# Shaping a Minibinder Against a Fido Domain Protein

Target, a Fido domain-containing protein from Actinomycetota: MIADEYAIDPRRYAKVLREQHSSRMKGGIYHLTQIVMAYNSNKIEGSQLSSEQTRYIYETRTIAGDDVNVDDIIETVNHFQAFDEMLDQVDEPITAQTMKSCHRTLKHGTADARQDWFAIGDWKRLANAIGDVQTTAPAKVELKITQLLRSVPETMSFEDIVDFHHRFERIHPFQDGNGRVGRLLMFQQCLRNGIMPFVVLDAQKQFYYRGLSEYDDEPGFLRDTFRSFQDAYYDRFAPFVEVLPASGKYT

Starting minibinder, 64 residues: SEAEKRLEYRLEFRKFLLEYEKIAEELIKNGATEEELNEAFEKYYEKLKEKAKGSPFAKDYFKY

Co-folded model of the target and the binder:
């Protein structure tokens, strides 16, 4: 389903996601999105857990398989919590504290969280990079994040959300975990603004990386990559949010 | 209409992502390293760029 306007209103997806979260319903769009997003977003960042292992952790709090890295398990559980906290805050504006709290949740209890230089829940203290791309120097992060947040319109378009994500990742404000924070914020912004949410899929992460790297020159590649992820999310979960065909659409 | 042509382009782009996914899955099954996957993506990206040449919307994301 690729159209400028989805047959099922994206606000219906947001409504059902949030209702199922509140009621702790199993087997629906909330349950499955939790698993799919934690798996893909952690896998993009180097997690070795499979989709099935991620599902087992969510559903049973157990793990299957040999030679499993403990930090991979911790970061998976942390992602489930960060996603819940994001859903609880959809009606709140994103602030610097929103970003820091998300980072703290994502990295809580990991080996890196014990190190003072890691600055869990705070801006990075050491320079970092995205491959060969320079990111914002630690001393300038606060200014750049303030400027980014001031640029956010009251109602964000899809293009505004993609622009925000690219700018956030170019600032790279945390010592590590920036990709996952950025993707959670992007999901939140979609829900808040009535835009079809999506999961950045690990299987197609090279489109995502290429889109980010050339965004300043050619923003369309990242935008069309994300539109494809929106269409995949719509198609995957339309059965979970449908009501009776004639009377069941929510606006 | 322009909106209909834009939609057709988006559908074609999604087909490219799905085609690459199949290529990448096969390479992974055959033991490809991350470097080999990056090289395969770059070759595929150039083919996508050449196939998109002549579309009025290709300039949104390719340099020619």
């Amino acid at each position: 389903m690729i159209a400028d306007e989805y047959a099922i209103d994206p606000r219906r997806y947001a409504k059902v996601l949030r209702e199922q979260h509140s009621s702790r319903m199993k087997g629906g769009i909330y349950h499955l999105t939790q698993i799919v997003m934690a798996y893909n977003s952690n896998k993009i960042e180097g997690s070795q857990l499979s989709s099935e292992q991620t599902r087992y952790i969510y559903e049973t709090r157990t793990i299957a398989g040999d030679d499993v890295n403990v930090d991979d398990i911790i970061e998976t559980v942390n992602h489930f919590q960060a996603f819940d906290e994001m859903l609880d805050q959809v009606d709140e504006p994103i602030t610097a504290q929103t970003m820091k709290s998300c980072h703290r949740t994502l990295k809580h209890g990991t080996a890196d969280a014990r190190q003072d230089w890691f600055a869990i829940g705070d801006w990075k203290r050491l320079a970092n990079a995205i491959g060969d791309v320079q990111t914002t120097a630690p001393a300038k992060v606060e200014l750049k994040i303030t400027q980014l947040l001031r640029s956010v319109p009251e109602t964000m378009s899809f293009e505004d959300i993609v622009d925000f994500h690219h700018r956030f990742e170019r600032i790279h404000p945390f010592q590590d975990g920036n990709g996952r924070v950025g993707r959670l914020l992007m999901f939140q912004q979609c829900l808040r603004n009535g835009i079809m949410p999506f999961v950045v899929l690990d299987a197609q992460k090279q489109f995502y990386y290429r889109g980010l790297s050339e965004y300043d020159d050619e923003p369309g590649f990242l935008r069309d990559t994300f539109r494809s992820f929106q269409d995949a999310y719509y198609d995957r979960f339309a059965p979970f949010v449908e009501v009776l065909p004639a009377s069941g659409k929510y606006t | 209409s322009e909106a209909e042509k834009r939609l057709e382009y988006r559908l074609e782009f999604r087909k490219f992502l799905l085609e690459y996914e199949k290529i990448a899955e096969e390479l992974i099954k055959n033991g490809a390293t991350e470097e080999e996957l990056n090289e395969a993506f770059e070759k595929y990206y150039e083919k996508l760029k050449e196939k998109a040449k002549g579309s009025p919307f290709a300039k949104d994301y390719f340099k020619y």

The site was a mostly helical stretch of the target, from Ala203 to Asp235, together with its N-terminus. Below, residues numbered above 200 belong to the target, and the rest belong to the binder unless stated otherwise. The aromatic rings of Phe207 and Phe221 lay among polar and charged groups, including Gln204, Gln206, Arg210, Asp224, Asp231 and Asp235. The binder met this surface with two helices and a C-terminal loop.

All structures and binding outcomes described here were computed, not measured. Each trial added substitutions to the baseline, meaning the best design up to that point.

## The two helices and the aromatic patch

Under K47E/A52G, in trial 1, predicted affinity for the target held steady. Both positions lay on helix 2, and neither kept up a contact with the target before or after substitution. A charge reversal and the loss of a methyl group were tolerated, presumably for that reason, and the starting design remained the baseline.

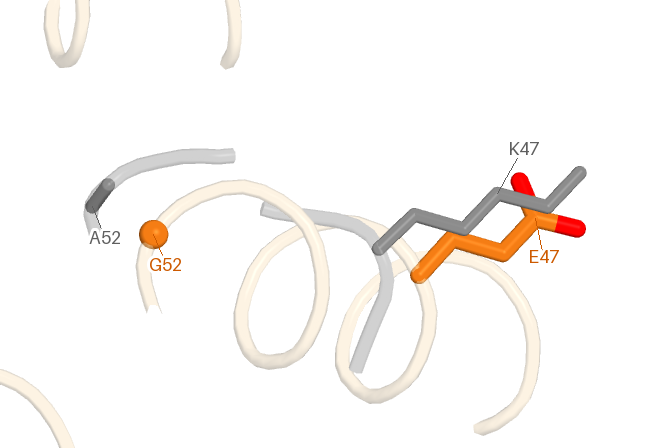
K47E/A52G, with old side chains in gray and new ones in orange; target residues, blue in the close-ups, were too distant to draw here. The close-ups each come from a single predicted structure, whose polar contacts are dashed; the text counts only contacts that most of the models share.

In trial 2, the F13Y/Y44F variant was predicted to perform better against the target than the baseline. On helix 1, Phe13 had rested against Phe221, Asp224 and Thr225. Tyr13 gave up Phe221 but added a hydrogen bond to Thr225, a suitable partner for its new hydroxyl. On helix 2, Tyr44 had only grazed Phe207, and Phe44 made no lasting contact. Elsewhere, Tyr9 settled against Asp224 and Asp60 formed a salt bridge with Arg223. The new polar contacts may have helped, but neither substitution was tested alone. Both were carried forward.

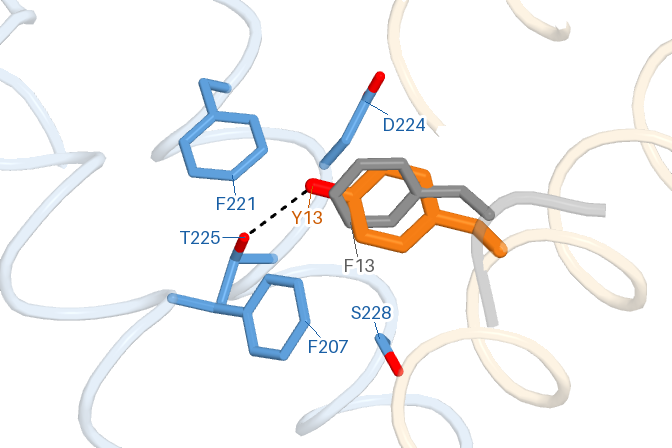
F13Y among target residues Phe207, Phe221, Asp224, Thr225 and Ser228.

In trial 3, L18N/Y45F/A52I yielded a binder expected to grip the target more firmly than the baseline. On helix 1, Leu18 had just reached Gln204, whereas the amide of Asn18 hydrogen-bonded to it. On helix 2, Phe45 surrendered the tyrosine's hydrogen bonds to Glu214 and Glu218, kept its packing against Arg210 and Phe221, and added Phe207. Ile52 brushed Phe221, which alanine had not reached. Together the changes seemed to match polar with polar and nonpolar with nonpolar, although Tyr13 lost its bond to Thr225. All three entered the baseline.

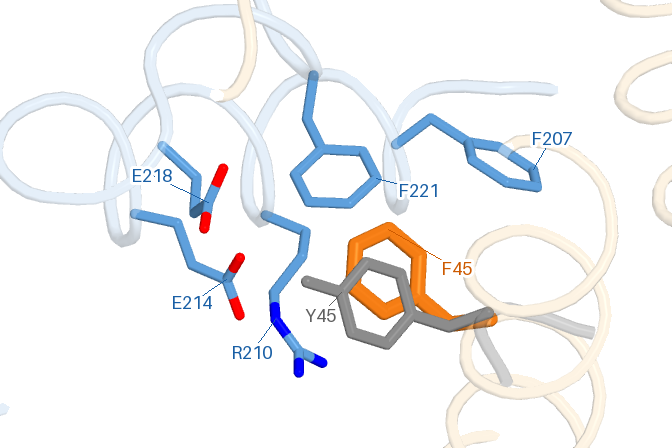
Y45F with target residues Phe207, Arg210, Glu214, Glu218 and Phe221.

Judged by the prediction, F41V/D60Q in trial 4 was a loss for binding. On helix 2, Phe41 had spanned Gln206, Phe207 and Arg210, but the smaller valine reached only Gln206. In the loop, Asp60 had made salt bridges with Arg223 and Arg227 and a backbone hydrogen bond with Gly220, and neutral Gln60 kept none of them. Either the lost packing or the lost charge could have been responsible, and the pair was discarded.

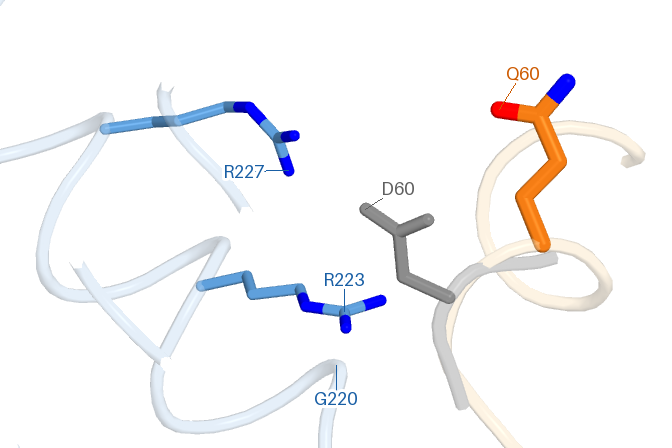
D60Q beside target residues Gly220, Arg223 and Arg227.

## Helix 1 and the target's aspartates

Under R6K/Y9E, in trial 5, computed affinity fell sharply, and the baseline stood. Position 6 had no steady partner as arginine or lysine. Tyr9, a turn further along helix 1, had lain against Asp224 and hydrogen-bonded to it, while Glu9 made no stable contact. Placing one carboxylate near another was the likelier cause, since it exchanged a favorable interaction for possible repulsion.

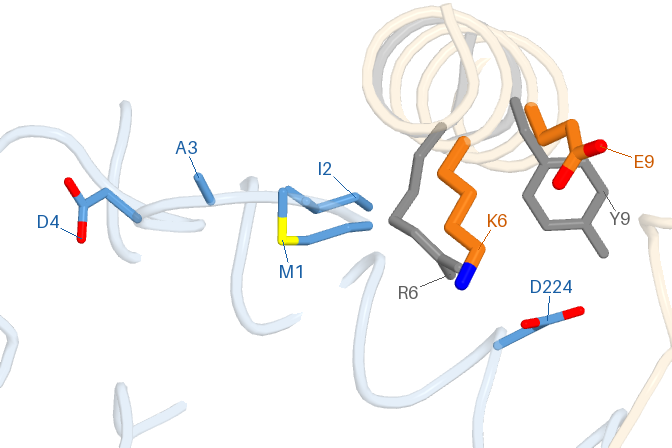
R6K/Y9E with the target's Met1, Ile2, Ala3, Asp4 and Asp224.

The R6E/Y9R/L48I variant of trial 6 performed on par with the baseline in the prediction and was not kept. Glu6, like Arg6, found no partner, and Ile48 on helix 2 met Phe207 as leucine had. Arg9 replaced the tyrosine's contacts with a salt bridge to Asp224, while Asp60 lost its links to Gly220 and Arg223. Read beside trial 5, this suggested that position 9 could accept a side chain of quite different shape when its charge complemented the aspartate.

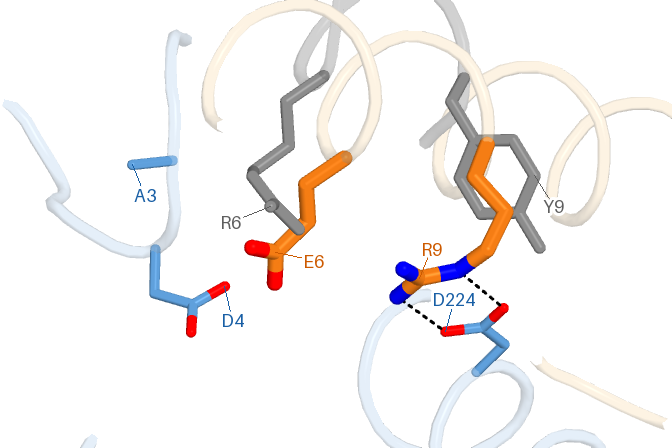
Y9R and R6E with the target's Ala3, Asp4 and Asp224.

In trial 7, R14D/E21D/K49I gave a binder predicted to hold the target far less firmly than the baseline. Arg14 had lain along Asp231 and Ala232 and formed a salt bridge with Asp235. Asp14 hydrogen-bonded to Ser228, but it lost the bridge and brought a negative charge close to Asp231. Further along helix 1, shortening Glu21 to aspartate removed a hydrogen bond to Gln204, and Asn18 lost its own as well. On helix 2, Ile49 kept the lysine's contact with Phe221 without placing a positive charge near Arg210. Any relief there was probably outweighed by the losses on helix 1, and the set was dropped.

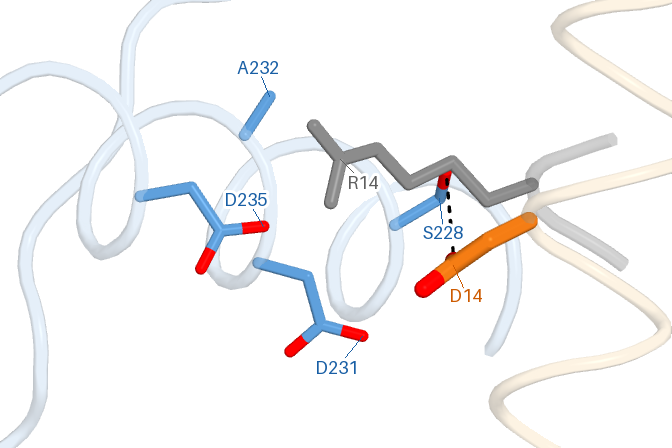
R14D with target residues Ser228, Asp231, Ala232 and Asp235.

## Around Gln204, Gln206 and Phe207

As modelled, Y9F/Y20M in trial 8 made little difference to binding, so the baseline was retained. Phe9 lost the hydrogen bond to Asp224 and only skimmed that residue. On helix 1, Met20 preserved the tyrosine's packing against Phe207 but gave up Gln206, whose hydrogen bond with Asn38 also disappeared. These bonds appeared dispensable here, although new ones from Tyr13 to Thr225 and the Phe221 backbone may have compensated.

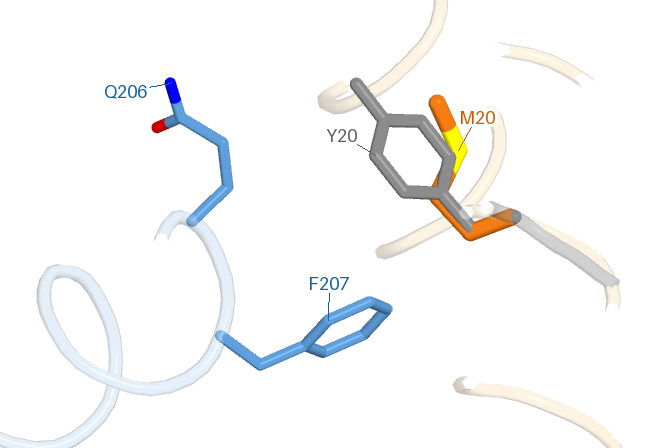
Y20M beside target residues Gln206 and Phe207.

Under F41Y/F45Y, in trial 9, predicted affinity went down. Tyr41 kept the phenylalanine's packing and added a hydrogen bond to the Gln206 backbone, but Tyr20 and Asn38 lost theirs to Gln206. Tyr45 regained a bond to Glu214 and lost contact with Phe207. Hydroxyl groups are costly to remove from water, which may explain why these new bonds did not pay for themselves. Both phenylalanines stayed.

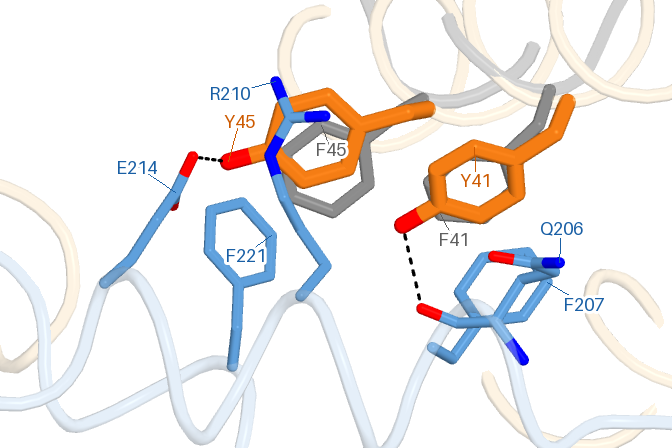
F41Y/F45Y with target residues Gln206, Phe207, Arg210, Glu214 and Phe221.

In trial 10, the R14S/N38H variant was computed to perform worse than the baseline and was set aside. Ser14 hydrogen-bonded to Ser228 but could not replace the arginine's packing or its salt bridge with Asp235. On helix 2, His38 lost the asparagine's bond to Gln206. Because that bond had vanished without net cost in trial 8, removing Arg14 was the more probable cause, in keeping with trial 7.

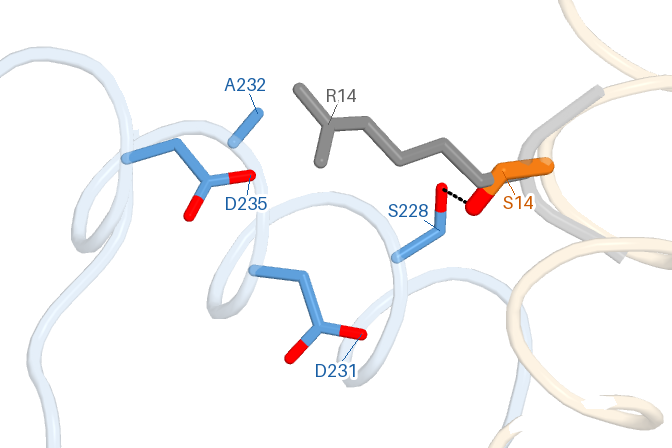
R14S with target residues Ser228, Asp231, Ala232 and Asp235.

In trial 11, E21M/F45K produced a binder whose predicted grip was far weaker than the baseline's. The variant could not be placed reliably on the target, so only the old contacts offered clues. Glu21 had hydrogen-bonded to Gln204, a role for which methionine is poorly suited. Phe45 had covered Phe207, Arg210 and Phe221, where lysine would presumably remove aromatic packing and set one positive charge beside another. Neither substitution was kept.

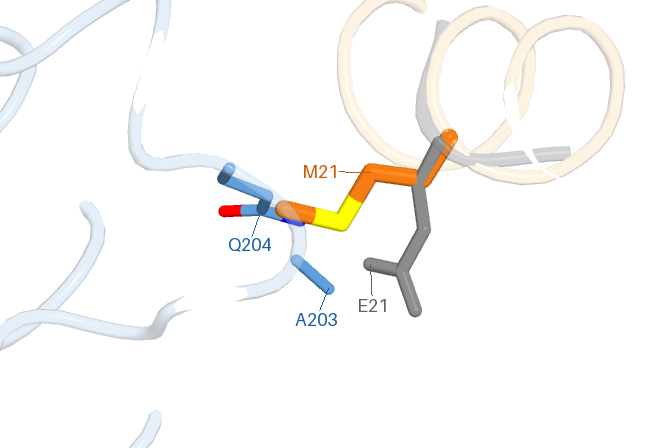
E21M laid onto the earlier design's pose, beside target residues Ala203 and Gln204.

By the prediction, Y13R/L17W/K63Y in trial 12 was a heavy loss for binding, and it was rejected. In the baseline, Tyr13 rested on Asp224, Leu17 fitted against Gln204 and Phe207, and Lys63 in the loop touched Pro219 and hydrogen-bonded to the Asp216 backbone. Tryptophan may have been too bulky for the leucine's place, but the variant's position on the target was too uncertain for contacts to establish a cause.

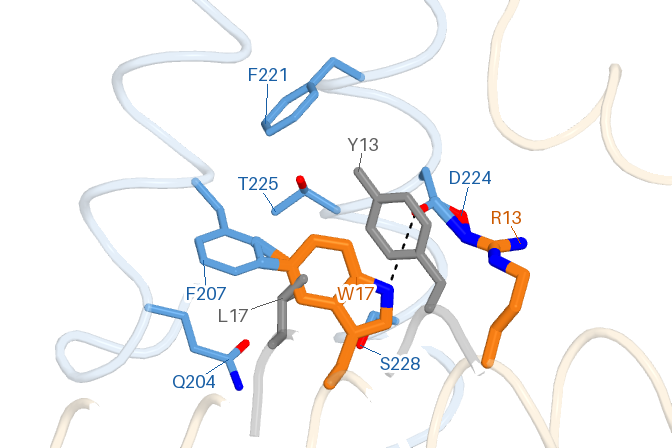
L17W and Y13R with target residues including Gln204, Phe207, Phe221 and Asp224.

## The loop and the interface margins

Under F44W/D60E, in trial 13, expected affinity stayed about level, and the baseline was unchanged. Phe44, which by now packed against Phe207, gave way to a tryptophan that only brushed the ring. Glu60 kept the salt bridge with Arg223 while losing the aspartate's links to Gly220 and Arg227. Retaining the negative charge may have been enough, although the accompanying substitutions prevented a clean comparison with Gln60.

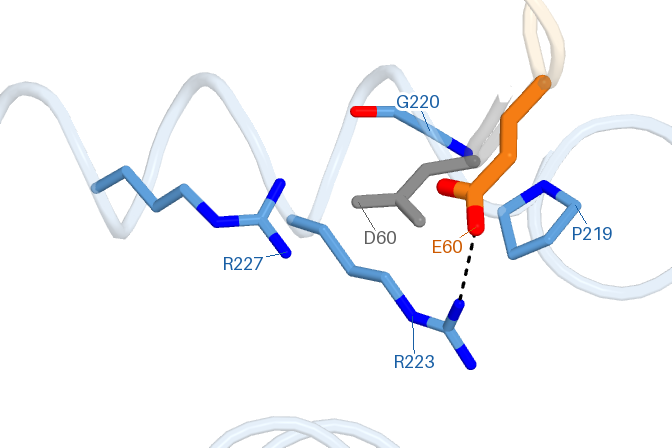
D60E with target residues Pro219, Gly220, Arg223 and Arg227.

The Y20N/L37H variant of trial 14 was predicted to fare far worse than the baseline and was discarded. Asn20 still touched Phe207 but lost the tyrosine's contacts with Gln206, and Asn38 lost its bond there too. Position 37 on helix 2 grazed Gln206 as either leucine or histidine. Similar losses were tolerated in trial 8, so the contacts did not explain the size of the drop. Possibly these positions needed nonpolar bulk, which Met20 and Leu37 had supplied in that trial.

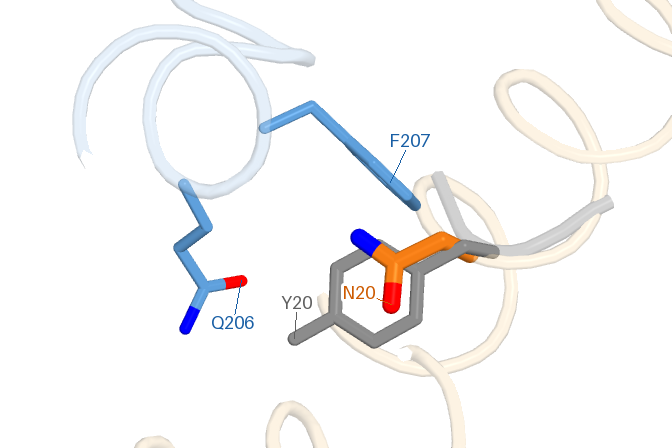
Y20N beside target residues Gln206 and Phe207.

In trial 15, R6E/Y64F yielded a binder predicted to grip the target more firmly than the baseline. Position 6 again had no steady contact in either form. At the end of the loop, Tyr64 had also lacked a partner, but Phe64 packed against Phe221. Nearby, Phe62 and Lys63 gained backbone hydrogen bonds to Glu218, and Phe62 settled on Pro219. The less polar ring plausibly helped seat the loop, though a contribution from Glu6 could not be excluded. Both substitutions were carried forward.

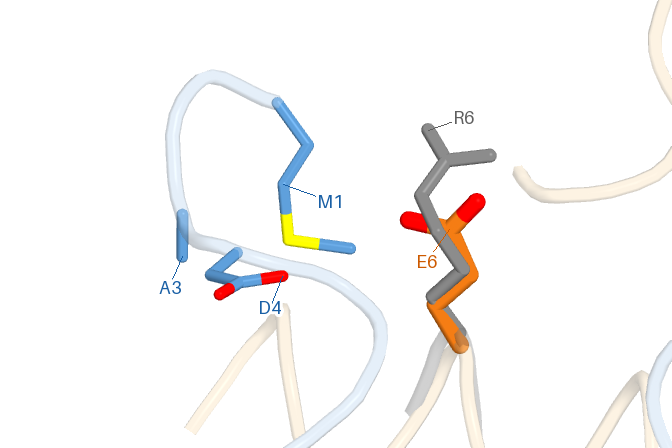
R6E with the target's Met1, Ala3 and Asp4.

## The whole interface

The best design overall came from trial 15: SEAEKELEYRLEYRKFLNEYEKIAEELIKNGATEEELNEAFEKFFEKLKEKIKGSPFAKDYFKF

It carried R6E/F13Y/L18N/Y44F/Y45F/A52I/Y64F and was predicted to bind far better than the starting design, with a confidently modelled interface.

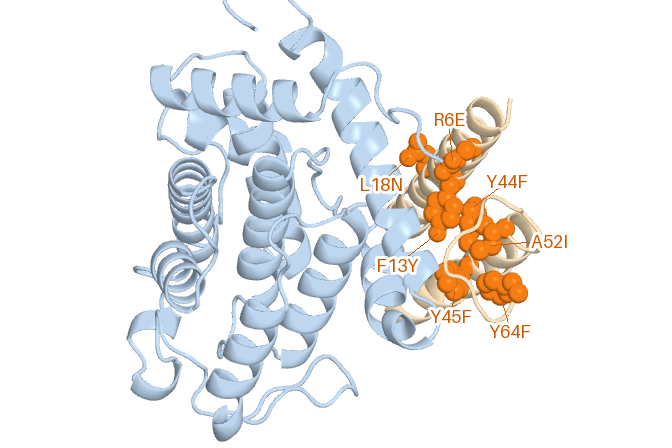
The final complex, with the target in pale blue, the binder in pale orange and side chains that differ from the start as orange spheres.

The predictions favored a nonpolar cover over the target's two phenylalanines. Leu17, Tyr20, Phe41 and Leu48 met Phe207, while Ile52, Tyr61 and Phe64 met Phe221, and Phe45 spanned both. Around this center they favored complementary polar groups: arginines at 10 and 14 for Asp231 and Asp235, hydrogen-bonding side chains at 18 and 21 for Gln204, and an acid at 60 for Arg223. Position 9, facing Asp224, accepted an aromatic residue or arginine.

Because substitutions were tested in groups, the cautions remained inferences. The predictions favored avoiding acids at 9 and 14, short side chains at 14 and 41, a small polar residue at 20, added hydroxyls on the rings at 41 and 45, and a positive charge at 45.